# Mutating a helical minibinder against a bacterial FAS1 domain-containing protein

The target, a bacterial FAS1 domain-containing protein: MLNDSKVIITDIVGSNGVVHVIDKVLLPPSDSPEPAVSLPSVVDIAVDDGRFTTLVAALGAADLVETLSGPGPFTVFAPTDDAFNALPEGTVEGLLEDIPALTDVLTYHVVSGSVLAETVLGLDSATTLQGADVNISVMGSDVMLNDSKVIITDIVGSNGVVHVIDKVLMPPS

The starting 67-residue minibinder: QFFIMRILRRIIYNSVYIMQKPGPMAKRRLKMLENELDNIKKYVEGDAKNNYRVARVLVRYLKRKLQ

In silico complex, binder last:
């Protein structure tokens, strides 16, 4: 019974195939966007996007990937790579060499619970997993978390929500 | 520099994976990642320099952790 399971691979193509369906390989179902089946976790969202490479590296170094891939709910304020690059030169490298400080910064980007943008707009602050609050304000049409601007909201994952920010949040000393 | 950025992203993600699940080949895989960083250094330009530095620090941290 040799060709019992492999031949079906091409059937998935019901989509508009253009192509890349095949690239995904023989792994257990993946792909293409069969959404509802399994939403990505907040960490998977960051990994899959490609704009959060430094955040993923930092989460790995702080040993937080498993925690944030676990049961939530979590709200993550995710700085882009551009946001990290705007920090003074050497800042990220220094944090990667000081894991307690890195953990402080990373957990300052996380709020327990699913806090959608609509809820954020109704708050003056949110308490982070680090323990300090982030101040929430509206500046024109922009939602600000301290001095960071939220640029994309409500990226819903399997265990929480991601909001993209344009500047790294630094906990108060 | 799109391709250099993709290589750097893969190196970073593989380093994170090794941190989570080291396995028996972890030191060998890390050495391969380190060699890849060495090989691409001369092609790294512009914004990719930041990701290169992050990758280098991450690999160094993982190297200490696997001792």
């Amino acid at each position: 019974m040799l060709n019992d399971s492999k031949v079906i691979i091409t059937d998935i193509v019901g989509s508009n195939g253009v192509v890349h369906v095949i690239d995904k390989v023989l792994l257990p179902p993946s792909d293409s966007p069969e959404p509802a089946v399994s939403l990505p976790s907040v960490v998977d969202i960051a990994v899959d996007d490609g704009r959060f490479t430094t955040l993923v590296a930092a989460l790995g170094a702080a040993d937080l990937v498993e925690t944030l891939s676990g049961p939530g709910p979590f709200t993550v304020f995710a700085p882009t790579d551009d946001a990290f690059n705007a920090l003074p030169e050497g800042t990220v490298e220094g944090l990667l060499e000081d894991i307690p400080a890195l953990t402080d910064v990373l957990t300052y980007h996380v709020v327990s619970g699913s806090v959608l943008a609509e809820t954020v707009l109704g708050l003056d602050s949110a308490t982070t997993l680090q323990g300090a609050d982030v101040n929430i304000s509206v500046m024109g049409s922009d939602v600000m978390l301290n001095d960071s601007k939220v640029i994309i909201t409500d990226i819903v994952g399997s265990n929480g929500v991601v909001h993209v920010i344009d500047k790294v949040l630094m906990p108060p000393s | 520099q799109f391709f250099i950025m993709r290589i750097l992203r893969r190196i970073i993600y593989n380093s994170v994976y090794i941190m989570q699940k080291p396995g028996p080949m972890a030191k060998r895989r890390l050495k391969m990642l380190e060699n890849e960083l060495d090989n691409i250094k001369k092609y790294v330009e512009g914004d990719a320099k930041n990701n290169y530095r992050v990758a280098r620090v991450l690999v160094r941290y993982l190297k200490r952790k696997l001792q």

The site is largely helical. The binder's first helix lies across target Val47, Gly50, Thr53, Val56, Ala57, Gly60 and Val65, a mostly nonpolar surface. Its third helix reaches target Asn85, Leu96 and the acidic Glu93 and Glu97.

Each design is made from the best so far, the incumbent, and compared with it. All structures, gains, losses and ties here are computational estimates rather than measurements.

## N51K

Of the starting design and the N51K variant, the starting design is predicted to be by far the better binder. Binder Asn51, on the third helix, only grazes target Thr53, Thr54 and Asp81, and with lysine there the complex cannot be modelled reliably. A positive charge near Asp81 looks attractive, but the long, flexible chain may not suit the space.

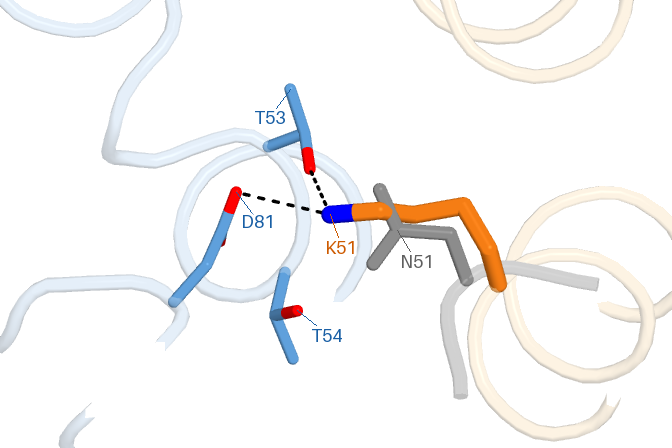
N51K beside target Thr53, Thr54 and Asp81, with the old side chain gray, the new one orange and target residues blue. Each close-up shows one of several predicted models, with close polar atoms joined by dashes; the text counts only contacts that most of the models share.

## N14D + R53K

With N14D + R53K installed, the binder is predicted to be superior, and it becomes the incumbent. Binder position 14 makes no lasting target contact as either residue. Binder Arg53 lies against target Glu93 and forms a salt bridge with it; lysine keeps the packing but pairs with Glu89 instead. That pairing may help, though the two mutations cannot be separated.

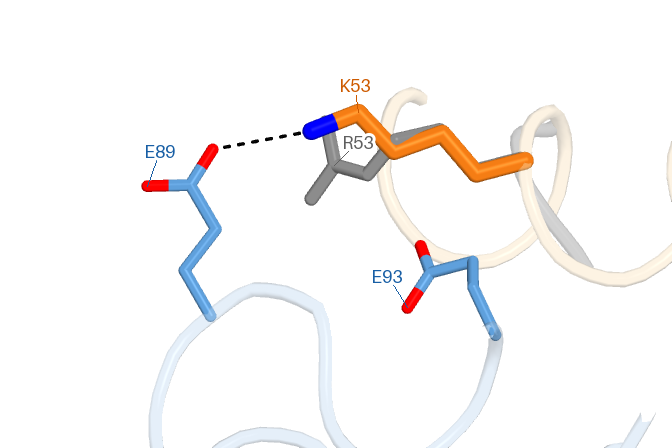
R53K with target Glu89 and Glu93.

## R9K + K53Y + R60T

Once R9K + K53Y + R60T is present, the modelled hold on the target loosens greatly, and no dependable pose emerges. In the incumbent, binder Arg9 rests on target Gly50 and Thr53, while Lys53 and Arg60 pair with target Glu89 and Glu97. Tyrosine and threonine cannot make those salt bridges, a plausible cause, although the shorter side chain at 9 may contribute.

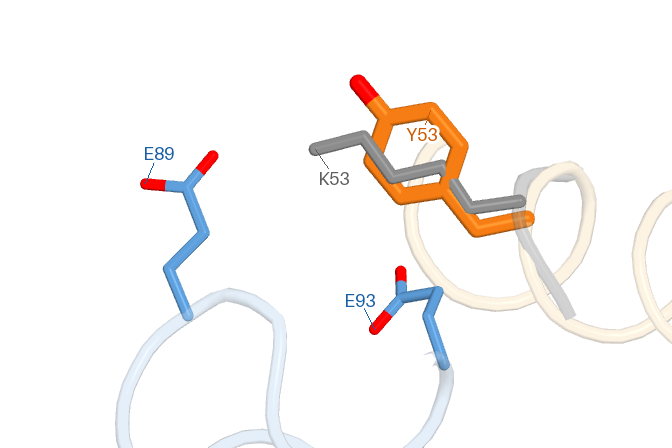
K53Y, overlaid on the earlier pose, with target Glu89 and Glu93.

## L58R + R60L

With L58R + R60L, predicted binding weakens sharply, leaving no convincing placement. Binder Leu58 normally sits on target Ala57 and Ala61, whose methyl groups offer a charge nothing to pair with. Leucine at 60, meanwhile, cannot replace the salt bridge to target Glu97. Either mismatch could be responsible.

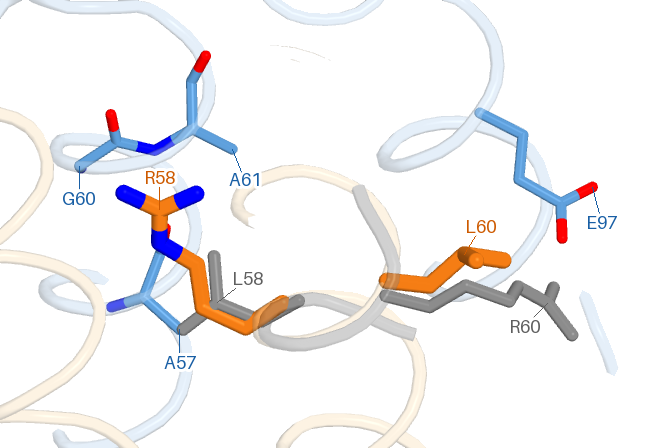
L58R + R60L, overlaid on the earlier pose, with target Ala57, Gly60, Ala61 and Glu97.

## K53Y + R60M

Between the incumbent and the K53Y + R60M variant, the prediction strongly favors the incumbent. The variant finds no reliable pose even with binder Arg9 intact. Methionine has much of arginine's reach but no charge, so both positions again lose their means of pairing with target Glu89 and Glu97. I infer that this acidic edge wants positive partners, without knowing which matters more.

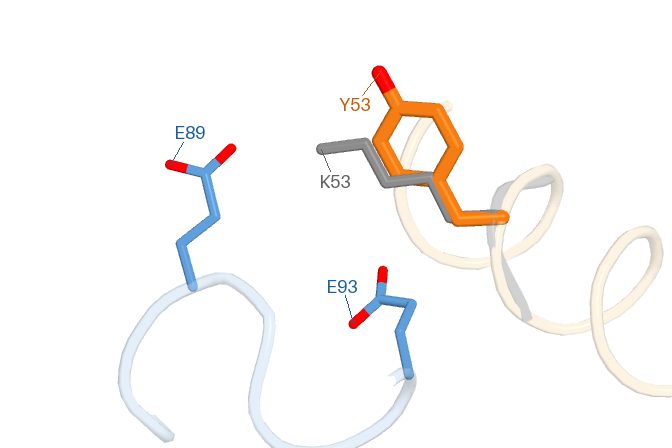
K53Y, overlaid on the earlier pose, with target Glu89 and Glu93.

## I12L + V54F + K65N

Carrying I12L + V54F + K65N, the binder is expected to be far inferior, and its placement is uncertain. In the incumbent, binder Ile12 lies on target Thr53 and Ala57, Val54 brushes target Thr54, Ala57, Val92 and Leu96, and Lys65 pairs with target Asp63. Phenylalanine may overfill the space at 54, but the reshaped residue 12 and the missing charge are also suspects.

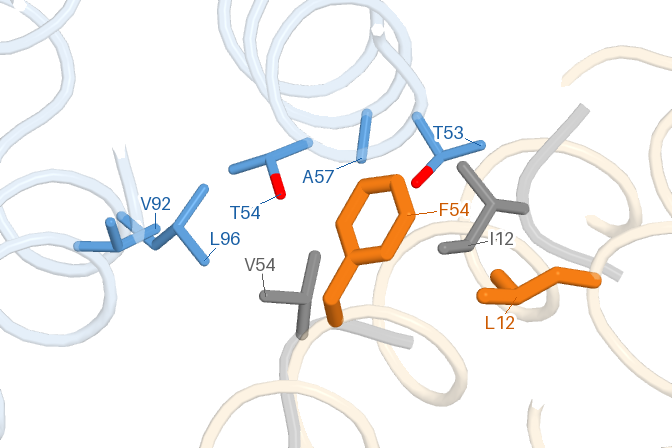
V54F and I12L among target Thr53, Thr54, Ala57, Val92 and Leu96.

## I12E + Y17F + V54I

With I12E + Y17F + V54I present, the predicted grip loosens severely, and no pose can be trusted. Binder Tyr17 has no persistent contact to lose, and isoleucine adds just one carbon to Val54. My main suspect is Glu12, which would put a carboxylate where isoleucine covers target Thr53 and Ala57, but it is not tested alone.

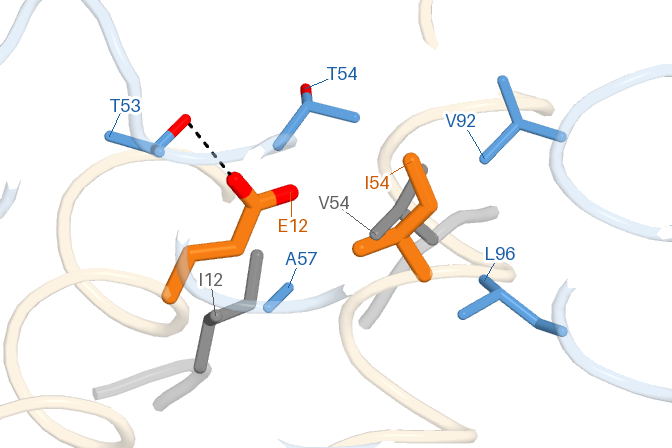
V54I and I12E among target Thr53, Thr54, Ala57, Val92 and Leu96.

## N51H

With N51H, computed binding improves, giving a new incumbent. Where binder Asn51 merely skims the surface, histidine settles against target Thr53 and Asp81. A compact, flat, polar ring seems to fill this space better than the smaller amide. Given the result with lysine, shape probably matters more than added length or charge.

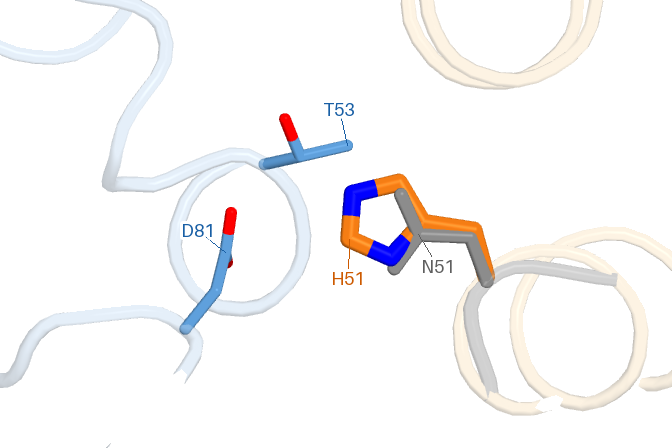
N51H with target Thr53 and Asp81, the old binder overlaid on the new pose.

## R10L + N50L + K53R

Of the incumbent and the R10L + N50L + K53R variant, the variant is the better predicted binder and is carried forward. Binder Leu50 gives up asparagine's hydrogen bond to target Asn85 but lies against Phe84, Asn85 and Val92. Leu10 reaches target Val13, where arginine had no stable contact, and the restored Arg53 pairs with target Glu93 again.

The pose moves, bringing binder Val54 onto target Leu96 and taking Tyr61 off target Ile99. Broader hydrophobic contact is a likely explanation, though no single mutation can claim it.

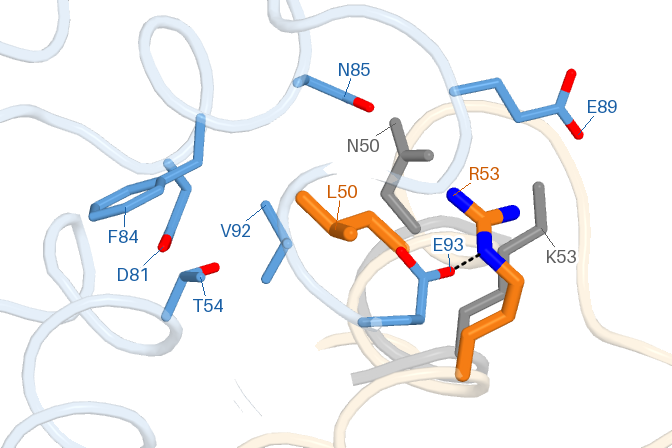
N50L and K53R with target residues including Phe84, Asn85, Glu89, Val92 and Glu93.

## E45R

With E45R installed, the binder is predicted to be roughly equivalent, so the incumbent stays. Binder residue 45 sits in a loop and has no sustained target contact as glutamate or arginine. The pose shifts, but reversing a charge away from the interface appears to matter little.

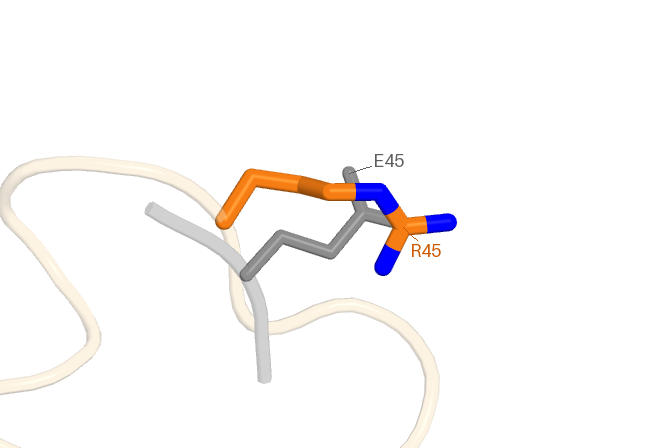
E45R, with no target residue near enough to draw.

## Y17W + L33I + L50I

Given Y17W + L33I + L50I, the computed hold loosens markedly. Binder Trp17 loses tyrosine's faint touch on target Asn16, and position 33, on the second helix, stays clear of the target. In an altered pose, Ile50 leaves target Phe84 and only grazes Asn85, Val92 and Glu93. Branching next to the backbone may spoil the fit, although the other mutations could disturb the helical bundle.

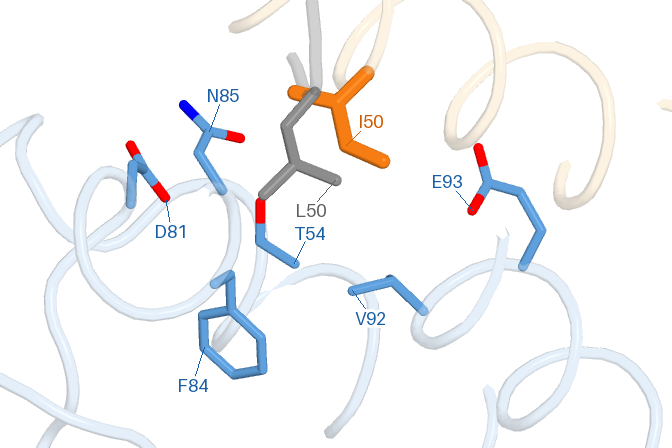
L50I with target residues including Phe84, Asn85, Val92 and Glu93.

## Y61I

With Y61I, predicted binding strengthens, and this design takes over as incumbent. Binder Tyr61 no longer has a regular target contact, whereas isoleucine lightly touches target Ala61, Leu96 and Glu97 as the pose adjusts. Such faint contacts explain little; perhaps removing the bulky ring lets the third helix seat better.

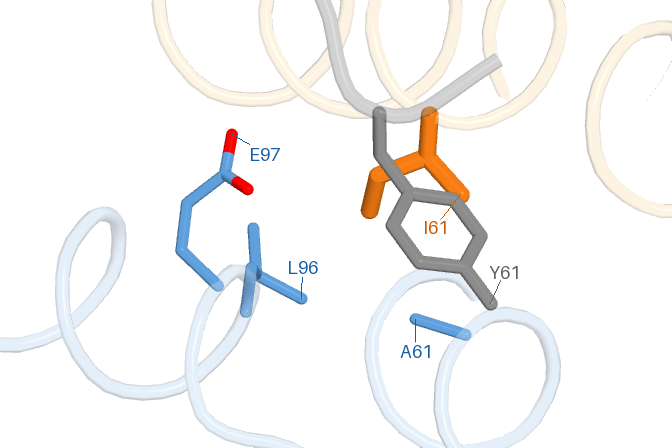
Y61I with target Ala61, Leu96 and Glu97.

## L50V

Of the incumbent and the L50V variant, the incumbent is expected to bind better. The pose shifts, and binder Val50 keeps target Asn85 but loses leucine's packing with Phe84 and Val92. This isolates position 50 and agrees with the isoleucine design: hydrophobicity alone seems insufficient without leucine's reach and shape.

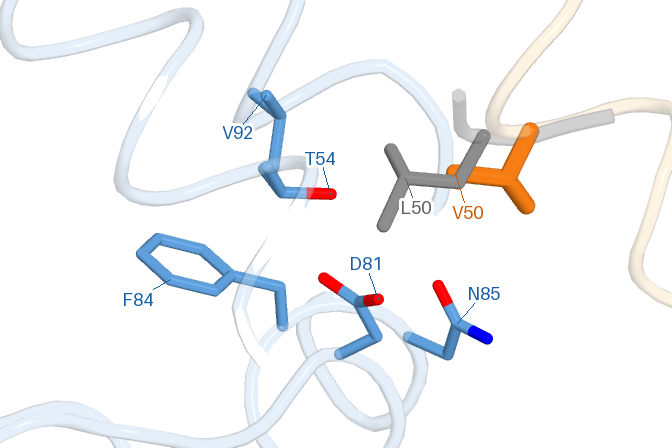
L50V with target residues including Phe84, Asn85 and Val92.

## M19E + Q20N

With M19E + Q20N installed, the binder is modelled as much inferior. Binder residue 19 skirts target Gly60 and Ala61 before and after, but now brings a charge to that nonpolar spot. The shorter Asn20 loses glutamine's contact with target Val65 and just brushes Gly60 and Asp63. The pose moves, and binder Leu58 comes off target Ala57, so the damage, from either mutation or both, seems to spread across helices.

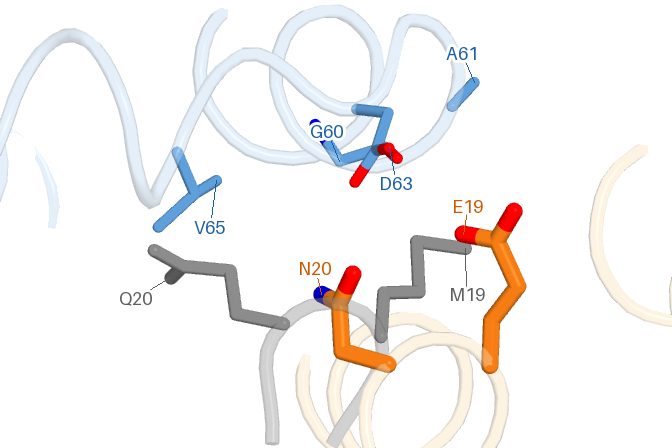
M19E + Q20N with target Gly60, Ala61, Asp63 and Val65.

## I7S + S15L

Provided I7S + S15L is present, the hold is predicted to tighten, and the pair joins the incumbent. Neither first-helix position makes a consistent target contact before or after, so contacts do not explain the gain. Leucine favors a helix more than serine does and might steady the binder at 15, but that is conjecture.

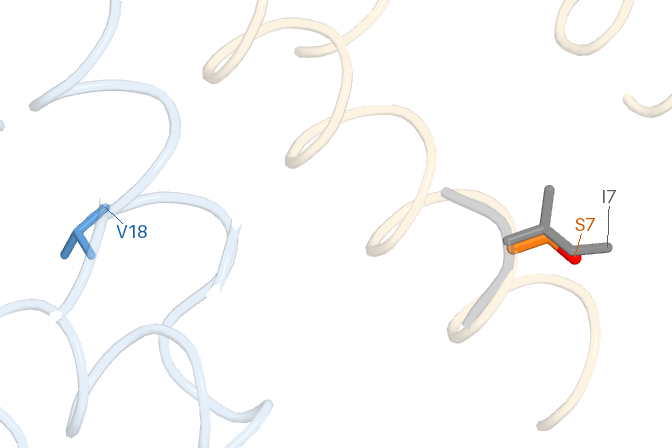
I7S with target Val18.

## Q20L

With Q20L, computed binding holds about steady, and the incumbent is retained. Binder Leu20 rests on target Val65 just as glutamine does, while binder Val16 loses its contact with target Gly60. The glutamine amide appears dispensable if another side chain can reach Val65.

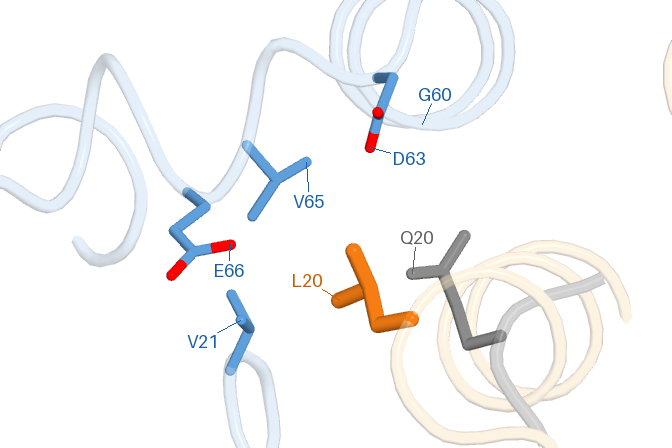
Q20L with target residues including Gly60, Asp63 and Val65.

## R64K

Of the incumbent and the R64K variant, neither is clearly the better predicted binder, so arginine stays. Binder Arg64 forms a salt bridge with target Glu97 that lysine does not maintain. The loss may be cheap because binder Arg60 is also available to pair with that glutamate.

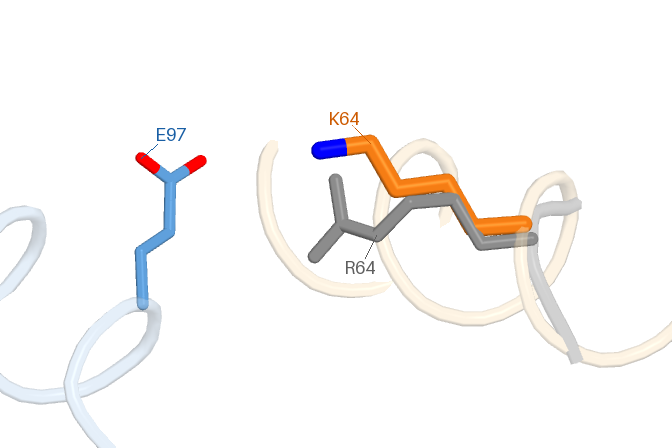
R64K with target Glu97.

## Y13F + R29E

With Y13F + R29E installed, the binder is expected to be about equivalent, and the incumbent stands. Binder Phe13 keeps tyrosine's packing on target Val47, Thr53 and Val56 but lacks its hydrogen bond to the Val47 backbone. As the pose shifts, binder Glu29 meets target Ile12, a contact arginine lacked, and binder Arg9 leaves target Gly50. The ring seems to matter more than the hydroxyl, though gains and losses could be cancelling.

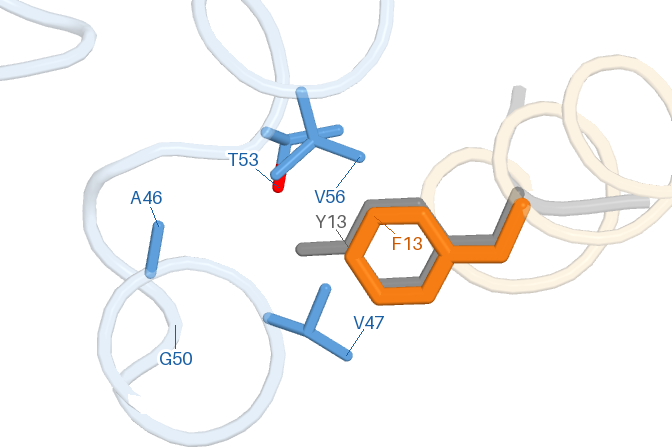
Y13F with target Ala46, Val47, Gly50, Thr53 and Val56.

## The resulting design

The best design overall is the one completed by I7S + S15L: QFFIMRSLRLIIYDLVYIMQKPGPMAKRRLKMLENELDNIKKYVEGDAKLHYRVARVLVRILKRKLQ

It carries I7S + R10L + N14D + S15L + N50L + N51H + Y61I, with position 53 back at arginine. It is predicted to bind far better than the start, through a confidently modelled interface.

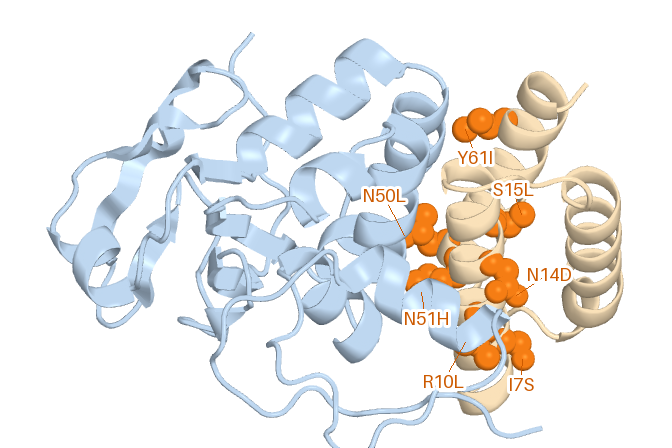
The final complex, target pale blue and binder pale orange, with side chains that differ from the start as orange spheres.

## What this target wants

On the binder's first helix, the predictions favor keeping nonpolar cover: Ile12 on target Thr53 and Ala57, an aromatic ring at 13 on Val47, Thr53 and Val56, and Val16 and Met19 by Gly60. Glutamine or leucine at 20 reaches target Val65, and Arg9 lies over target Gly50 and Thr53.

On the third helix, they favor Leu50 against target Phe84, Asn85 and Val92, His51 against Thr53 and Asp81, and isoleucine over tyrosine at 61. Binder Val54 and Val57 cover target Leu96, and Leu58 covers Ala57. Positive residues at 53 and 60 suit the target's glutamates, while the salt bridge from 64 looks optional. Binder Asp47 remains near target Asp82, a possible repulsion left untested.

The clearest things to avoid, by these predictions, are lysine at 51 and valine at 50. With less certainty, since the mutations come in groups, they also argue against charges at 12, 19 or 58, larger residues at 54, asparagine at 20, isoleucine at 50, and stripping the positive charge from 53 and 60.